Scientist: The target is a bacterial HicB-like antitoxin domain-containing protein: MVKKLEKKVYQYTAVFEESSKNGGFTAIIPALPGCISEGDSFEEAVANIQEAASLYLETMKNTKPEDQSVIVAPVKVRV

The starting antibody Fv, numbered sequentially along each of its heavy (HC) and light (LC) chains, is: VH: EVTLKESGPALVKPTQTLTLTCTFSGFSLSTSRIDVGWIRQPPGKALEWLANIYPSDRKSYNPSLKNRLTISKDTSKNQVVLTMTNMDPVDTATYYCARLFTPFLLVWGQGTMVTVSS VL: DIQMTQSPSSLSASVGDRVTITCLASEDNSYGFAWYQQKPGKAPKLLIYAASELLSGVPSRFSGSGSGTDYTLTISSLQPEDFATYYCQQYSGRLFTFGGGTKVEIK

The predicted pose of the binder on its target:
Amino acid sequence: MVKKLEKKVYQYTAVFEESSKNGGFTAIIPALPGCISEGDSFEEAVANIQEAASLYLETMKNTKPEDQSVIVAPVKVRV
Amino acid sequence: EVTLKESGPALVKPTQTLTLTCTFSGFSLSTSRIDVGWIRQPPGKALEWLANIYPSDRKSYNPSLKNRLTISKDTSKNQVVLTMTNMDPVDTATYYCARLFTPFLLVWGQGTMVTVSS
Amino acid sequence: DIQMTQSPSSLSASVGDRVTITCLASEDNSYGFAWYQQKPGKAPKLLIYAASELLSGVPSRFSGSGSGTDYTLTISSLQPEDFATYYCQQYSGRLFTFGGGTKVEIK
Repeated sequence: MVKKLEKKVYQYTAVFEESSKNGGFTAIIPALPGCISEGDSFEEAVANIQEAASLYLETMKNTKPEDQSVIVAPVKVRV
Repeated sequence: EVTLKESGPALVKPTQTLTLTCTFSGFSLSTSRIDVGWIRQPPGKALEWLANIYPSDRKSYNPSLKNRLTISKDTSKNQVVLTMTNMDPVDTATYYCARLFTPFLLVWGQGTMVTVSS
Repeated sequence: DIQMTQSPSSLSASVGDRVTITCLASEDNSYGFAWYQQKPGKAPKLLIYAASELLSGVPSRFSGSGSGTDYTLTISSLQPEDFATYYCQQYSGRLFTFGGGTKVEIK
């Protein structure tokens, strides 16, 4: 018997910041308020934020946004 | 509806190992992905985080208690288990398990009071 | 280690009052910041996540604000059922850290 398991694939922009506390990375997803994870390396932080986002979407089904454009760009600041 | 219920001994003697079980109703650990955490609250005091376990079997522990804690899951029994070694009267608290909306504690069990006394 | 300074530790207010509770966090992470309500003999309930996001089903008189290290929970018009202890919580450095709590008593 084949069980029907269906997973939707969503694309989100994650923002990574090097953690000042332990030298790893903190990852957030701006389109998912409160979706955050950390890792000891960039690769670990990527895996952890993917897991967090998947759980976020399964838990908060009524909060899933439509696909959205998130733009990350450098800006020049006069100091 | 997803509910969680803590179970374990109400009384533990100093130096003994505490084993607590969080049992789930309304979903199955073998087919569903959730993260689960344990939190305690001494009488009249603040909440203290203990440990989390994730669907990937990744685990995280409060570093001040790391050498005393083990968290695991038993998907066949639909349970998450926490053990805490070398219990002391200061460990007297209500112990909660909770389903995470990582990093937030979304659905809590009712809690179980554990008293550590000679 | 993350330190959370929650104030006041207790307060008394009348029904209809505006109540403000503050937390000072040692880490700048509003994304991992939350507020919980706990009534006597019961488990805590999540009210606000990501510093300002109101959980579905929570009355609109509750609001959260703040960024960086300063966070505030506001009850715009205190009701009798709001008698409880309130806790802030931050997730940073893989740690869940709670504030010491604020007991709100209704006069």

Colleague: Every structure and effect here comes from computational prediction, not measurement.

Scientist: LC Y31 lies against target I28, I29, P33 and G34 and hydrogen-bonds to the backbone of I29 and P30. What does LC Y31I do?

Colleague: Predicted binding is about the same, so the starting design stays. Isoleucine contacts target T26 and I36 instead, which may offset the lost ring and hydrogen bonds.

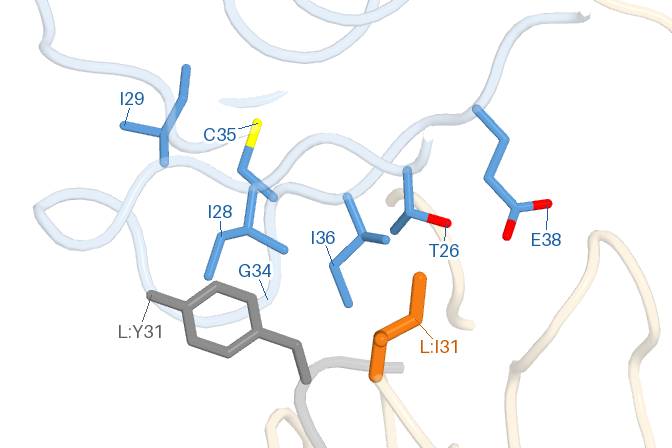
LC Y31I near target T26, I28 and I36, with the old side chain gray, the new one orange and target residues blue. Each close-up shows one of several predicted models, with close polar atoms joined by dashes; a bond that most other predictions lack is treated as absent in the text.

Scientist: And LC S92Y, where the serine only grazes target E38?

Colleague: The predicted effect is neutral, and serine stays. Tyrosine also just brushes E38, so its extra bulk apparently finds little to engage.

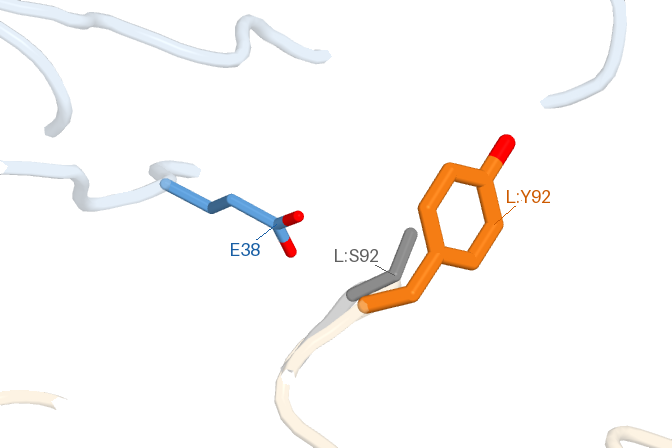
LC S92Y beside target E38.

Scientist: Take HC R99Y, HC F101A and LC L55I together. The phenylalanine rests against target Y56, T59 and M60, while the arginine skims T59 and the leucine M60.

Colleague: This variant is predicted to impair binding and is dropped. It cannot be placed reliably on the target. Alanine may be too small to cover that helical patch, but the three mutations aren't separated.

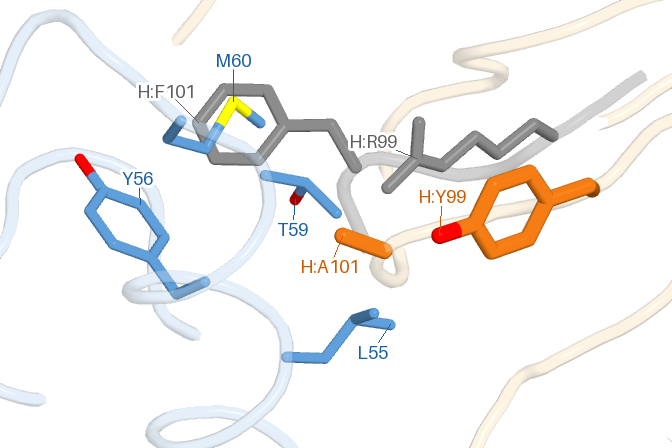
HC F101A and HC R99Y near target Y56, T59 and M60.

Scientist: What about HC F101V at that same patch, with HC T102S and LC F96W? The threonine lightly touches target G34 and I36, and LC F96 has no consistent contact.

Colleague: The modelled interaction gets stronger, making this the best design so far. Valine keeps target Y56, T59 and M60, serine remains marginal, and tryptophan finds no steady partner. Elsewhere, LC Y91 gains a hydrogen bond to target E38. A compact hydrophobic residue may seat the loop better, though no single mutation can take the credit.

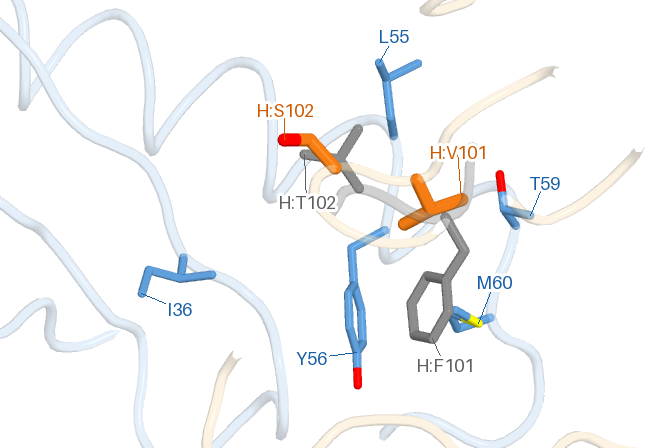
HC F101V and HC T102S near target I36, Y56, T59 and M60.

Scientist: In that design, HC P103 sits against target I36. How does HC P103L fare?

Colleague: The prediction hardly moves, so proline stays. Leucine keeps I36, and HC S102 gains hydrogen bonds to the target backbone, but LC Y91 and LC R94 lose contacts. These changes may cancel.

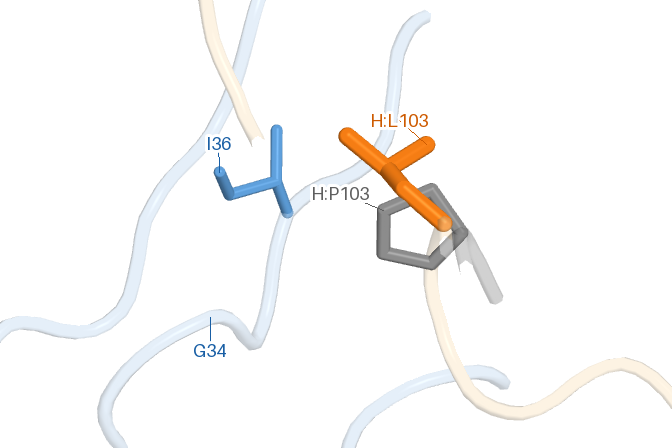
HC P103L beside target G34 and I36.

Scientist: Suppose HC R33K is paired with LC Y49R. The arginine grazes target L55, and the framework tyrosine leans on M60.

Colleague: The predicted effect is strongly negative, and neither is kept. There is no dependable bound structure to inspect. A charge facing nonpolar target M60 could be costly, though the lysine may contribute.

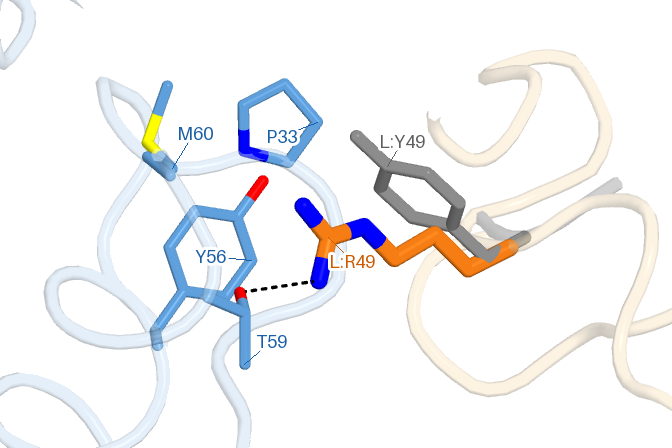
LC Y49R near target P33, Y56 and M60.

Scientist: How about HC P103D, LC Y31R and LC Y49T? The proline contacts target I36, LC Y31 meets I28 and G34, and LC Y49 meets M60.

Colleague: The modelled interaction gets much weaker, so the variant is discarded. Its placement is uncertain, but putting charged or small polar groups against three largely nonpolar spots plausibly removes useful packing.

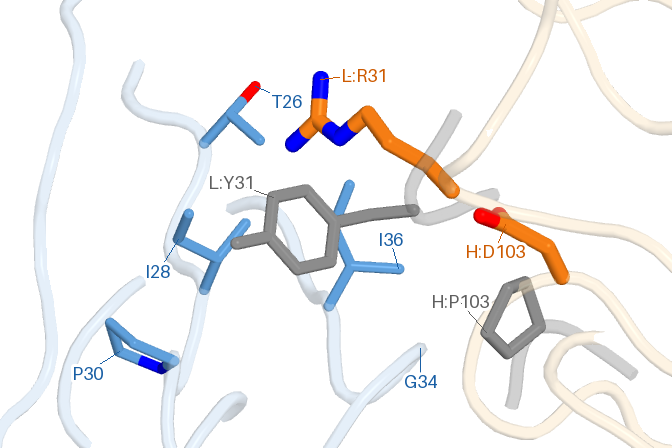
LC Y31R and HC P103D near target I28, G34 and I36.

Scientist: HC S60 has no stable contact, and LC G93 only brushes target N22 and E38. What happens with HC S60R and LC G93D?

Colleague: They are predicted to improve binding greatly, giving a new best design so far. The arginine forms salt bridges with target E38 and D40, and the aspartate hydrogen-bonds to S19 and N22. HC R58 also pairs with E38, although HC S56 loses its bonds to target E51. Two nearly idle positions now have complementary partners, which probably explains their joint gain.

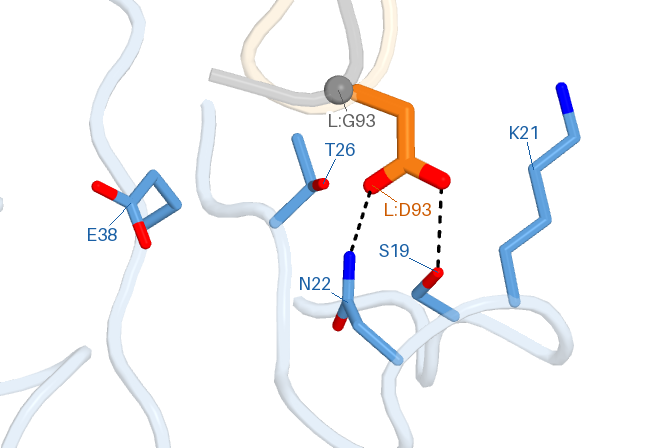
LC G93D near target S19, K21 and N22.

Scientist: Besides pairing with target E38, HC R58 lies against N48. What does HC R58K change?

Colleague: The predicted effect is negative, so arginine stays. Lysine pairs with target D40 and E44 instead. Charge alone seems insufficient, and arginine's longer reach and flat end group may fit this spot better.

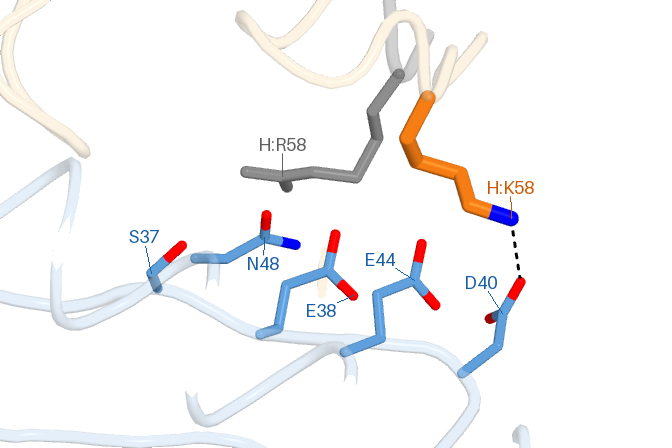
HC R58K among target E38, D40, E44 and N48.

Scientist: Consider HC R60K, HC L106S and LC Y31H. The arginine bridges target E38 and D40, the leucine skims T59, and the tyrosine contacts I28 and I36.

Colleague: Predicted binding falls sharply, and none is carried forward. Histidine and serine keep similar contacts, but lysine reaches only target E38, and LC D93 loses its bond to S19. That thinner polar network may be responsible, though no mutation is isolated.

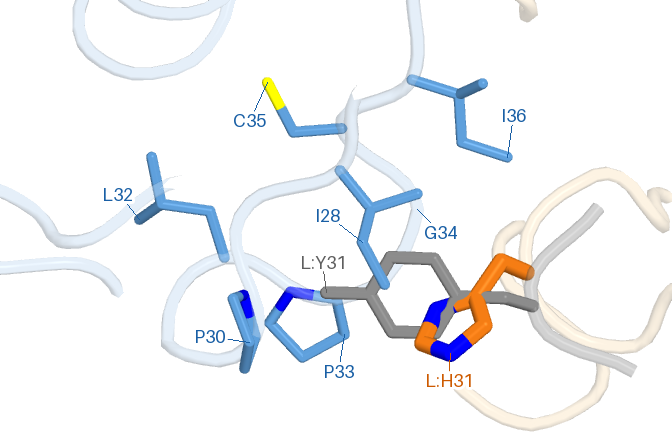
LC Y31H near target I28, P33 and I36.

Scientist: And HC S102G with LC D93Q? The serine hydrogen-bonds to the backbone of target I36, and the aspartate to S19 and N22.

Colleague: This pair is predicted to impair binding severely and is set aside. Glycine scarcely reaches the target, while glutamine rests on target K21. Both positions lose their hydrogen bonds, and HC R60 loses target D40, so the cost may be shared.

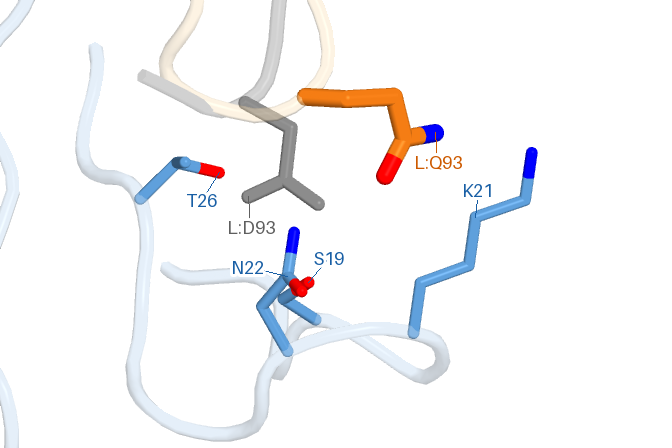
LC D93Q near target S19, K21 and N22.

Scientist: What if that aspartate, bonded to target S19 and N22, changes alone, as LC D93L?

Colleague: The modelled interaction gets weaker, and aspartate is retained. Leucine's side chain cannot hydrogen-bond and makes no lasting contact. Other contacts are unchanged, which suggests those two bonds matter in themselves.

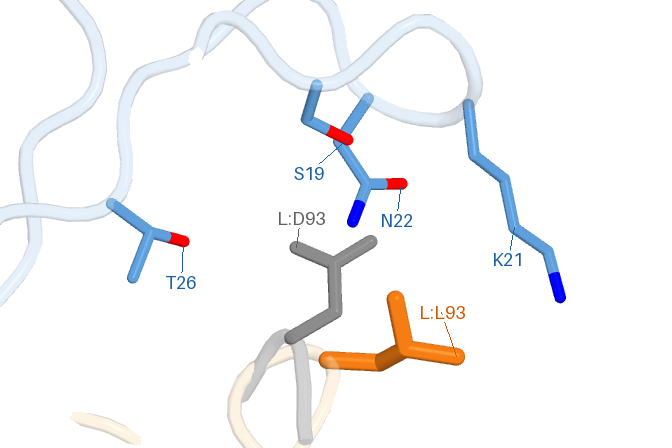
LC D93L near target S19 and N22.

Scientist: Now take HC F104L, LC E53M and LC R94S. The phenylalanine covers target G34 and the glutamate touches P33. The arginine forms salt bridges with E38 and D40 and bonds to the G39 backbone.

Colleague: A large negative effect is predicted, so all three are dropped. Methionine keeps target P33, but leucine only grazes G34 and M60. Serine hydrogen-bonds to E38 without replacing either salt bridge. Lost charge pairing and lost aromatic packing could both contribute.

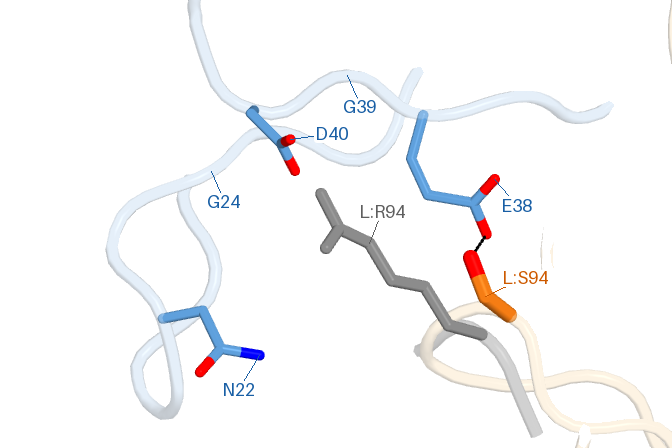
LC R94S near target E38, G39 and D40.

Scientist: What about replacing the same arginine through LC R94F, alongside LC Y91F, where the tyrosine contacts target I36?

Colleague: The modelled interaction becomes far weaker, and the best design so far stands. LC F91 keeps I36, while LC F94 spreads over target N22, G24, F25 and E38. That packing probably cannot replace the salt bridges, although the missing tyrosine hydroxyl may also count.

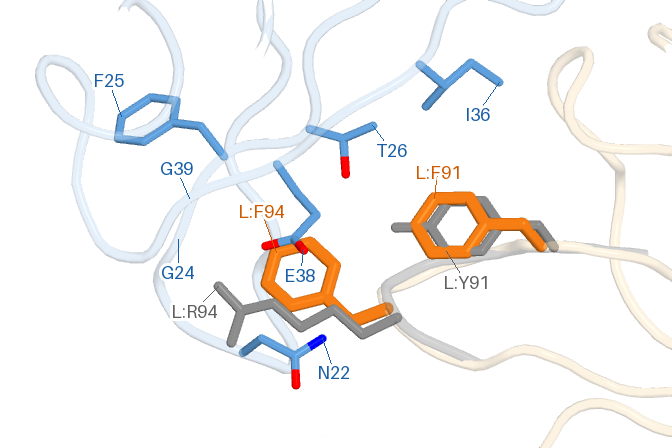
LC R94F and LC Y91F near target N22, F25, I36 and E38.

Scientist: HC P103 still sits against target I36. What does HC P103V do?

Colleague: The predicted effect is positive, and this becomes the best design so far. Valine keeps I36, HC S102 adds a hydrogen bond to the target G34 backbone, and LC R94 gains contact with N22. Removing proline may let the loop adjust. Leucine allowed that bond too, in an earlier background, but lost LC contacts, so valine's compactness may matter.

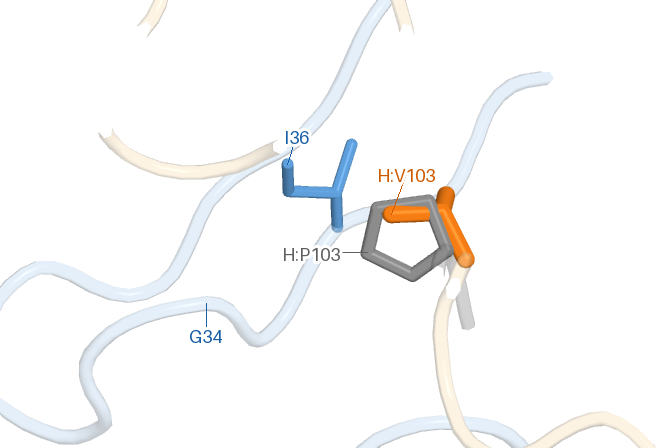
HC P103V beside target G34 and I36.

Scientist: HC V101 now nestles against target L55, Y56, T59 and M60. And with HC V101I?

Colleague: Modelled binding is essentially unchanged, so valine stays. Isoleucine loses target L55, while HC R33 picks it up and pairs with E58, perhaps an even trade.

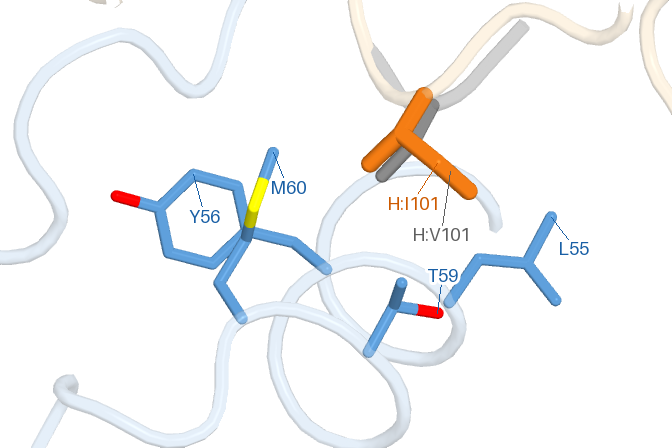
HC V101I near target L55, Y56, T59 and M60.

Scientist: LC Y31 now spans target I28, P30, P33, G34 and I36, and bonds to the P30 backbone. How does LC Y31L compare?

Colleague: It is predicted to make little difference and isn't adopted. Leucine only skims target T26, I28 and I36, so the contacts don't explain this tolerance, though it echoes the isoleucine result.

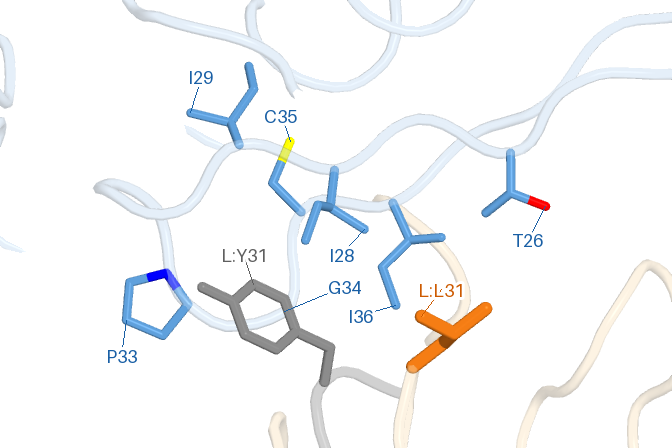
LC Y31L near target T26, I28 and I36.

Scientist: What about LC Y31M at that same site, with LC Y49I and LC A50Y? LC Y49 lies against target Y56 and M60, and the alanine against P33.

Colleague: Together they are predicted to impair binding heavily and are rejected. Methionine meets target T26, isoleucine makes only glancing contacts, and the new tyrosine covers P33 and G34. The binder shifts, with HC R60 losing target D40 and HC V101 losing M60. Redistributing this much bulk may tip the interface.

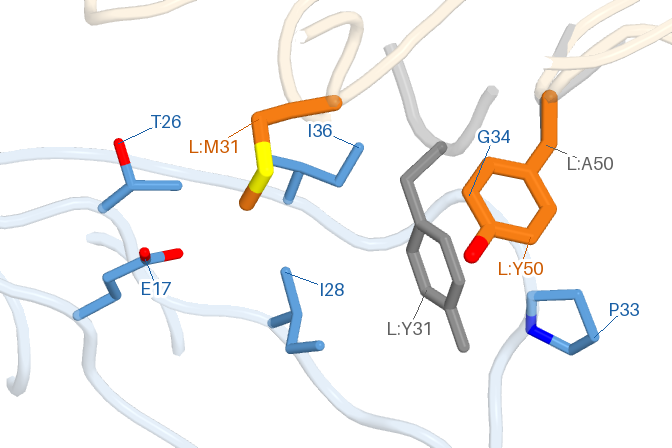
LC Y31M and LC A50Y near target T26, P33 and G34, with the old binder laid onto the new pose.

Scientist: Which design is best overall?

Colleague: The one carrying HC S60R, F101V, T102S and P103V with LC G93D and F96W, predicted to bind far better than the start: VH: EVTLKESGPALVKPTQTLTLTCTFSGFSLSTSRIDVGWIRQPPGKALEWLANIYPSDRKRYNPSLKNRLTISKDTSKNQVVLTMTNMDPVDTATYYCARLVSVFLLVWGQGTMVTVSS VL: DIQMTQSPSSLSASVGDRVTITCLASEDNSYGFAWYQQKPGKAPKLLIYAASELLSGVPSRFSGSGSGTDYTLTISSLQPEDFATYYCQQYSDRLWTFGGGTKVEIK

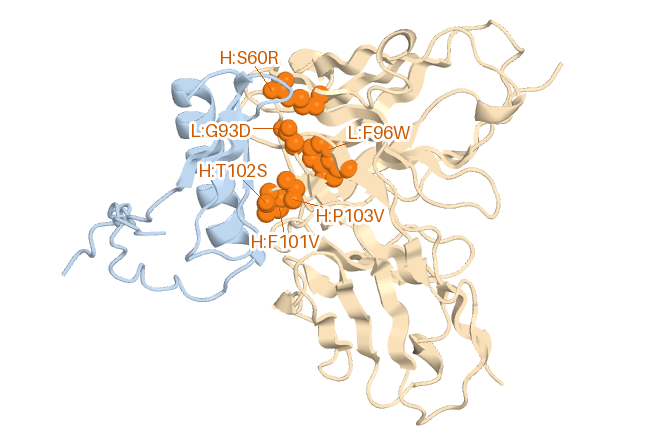
The final complex, with the target pale blue, the binder pale orange and side chains that differ from the start as orange spheres.

Scientist: So what does this target want from a binder?

Colleague: The predictions favor arginines at HC 58, HC 60 and LC 94 around acidic target E38 and D40, and aspartate at LC 93 for S19 and N22. They favor valine or isoleucine at HC 101 against the target's Y56 to M60 helical patch, serine at HC 102 for backbone hydrogen bonds, and valine at HC 103 against I36. LC 31 accepts tyrosine, leucine or isoleucine.

They argue against lysine at HC 58 and leucine at LC 93. With less certainty, because the mutations come in groups, they also disfavor adding charges at the nonpolar contacts, shrinking HC 101 to alanine, enlarging LC A50, and removing the rings of HC F104 and LC Y49.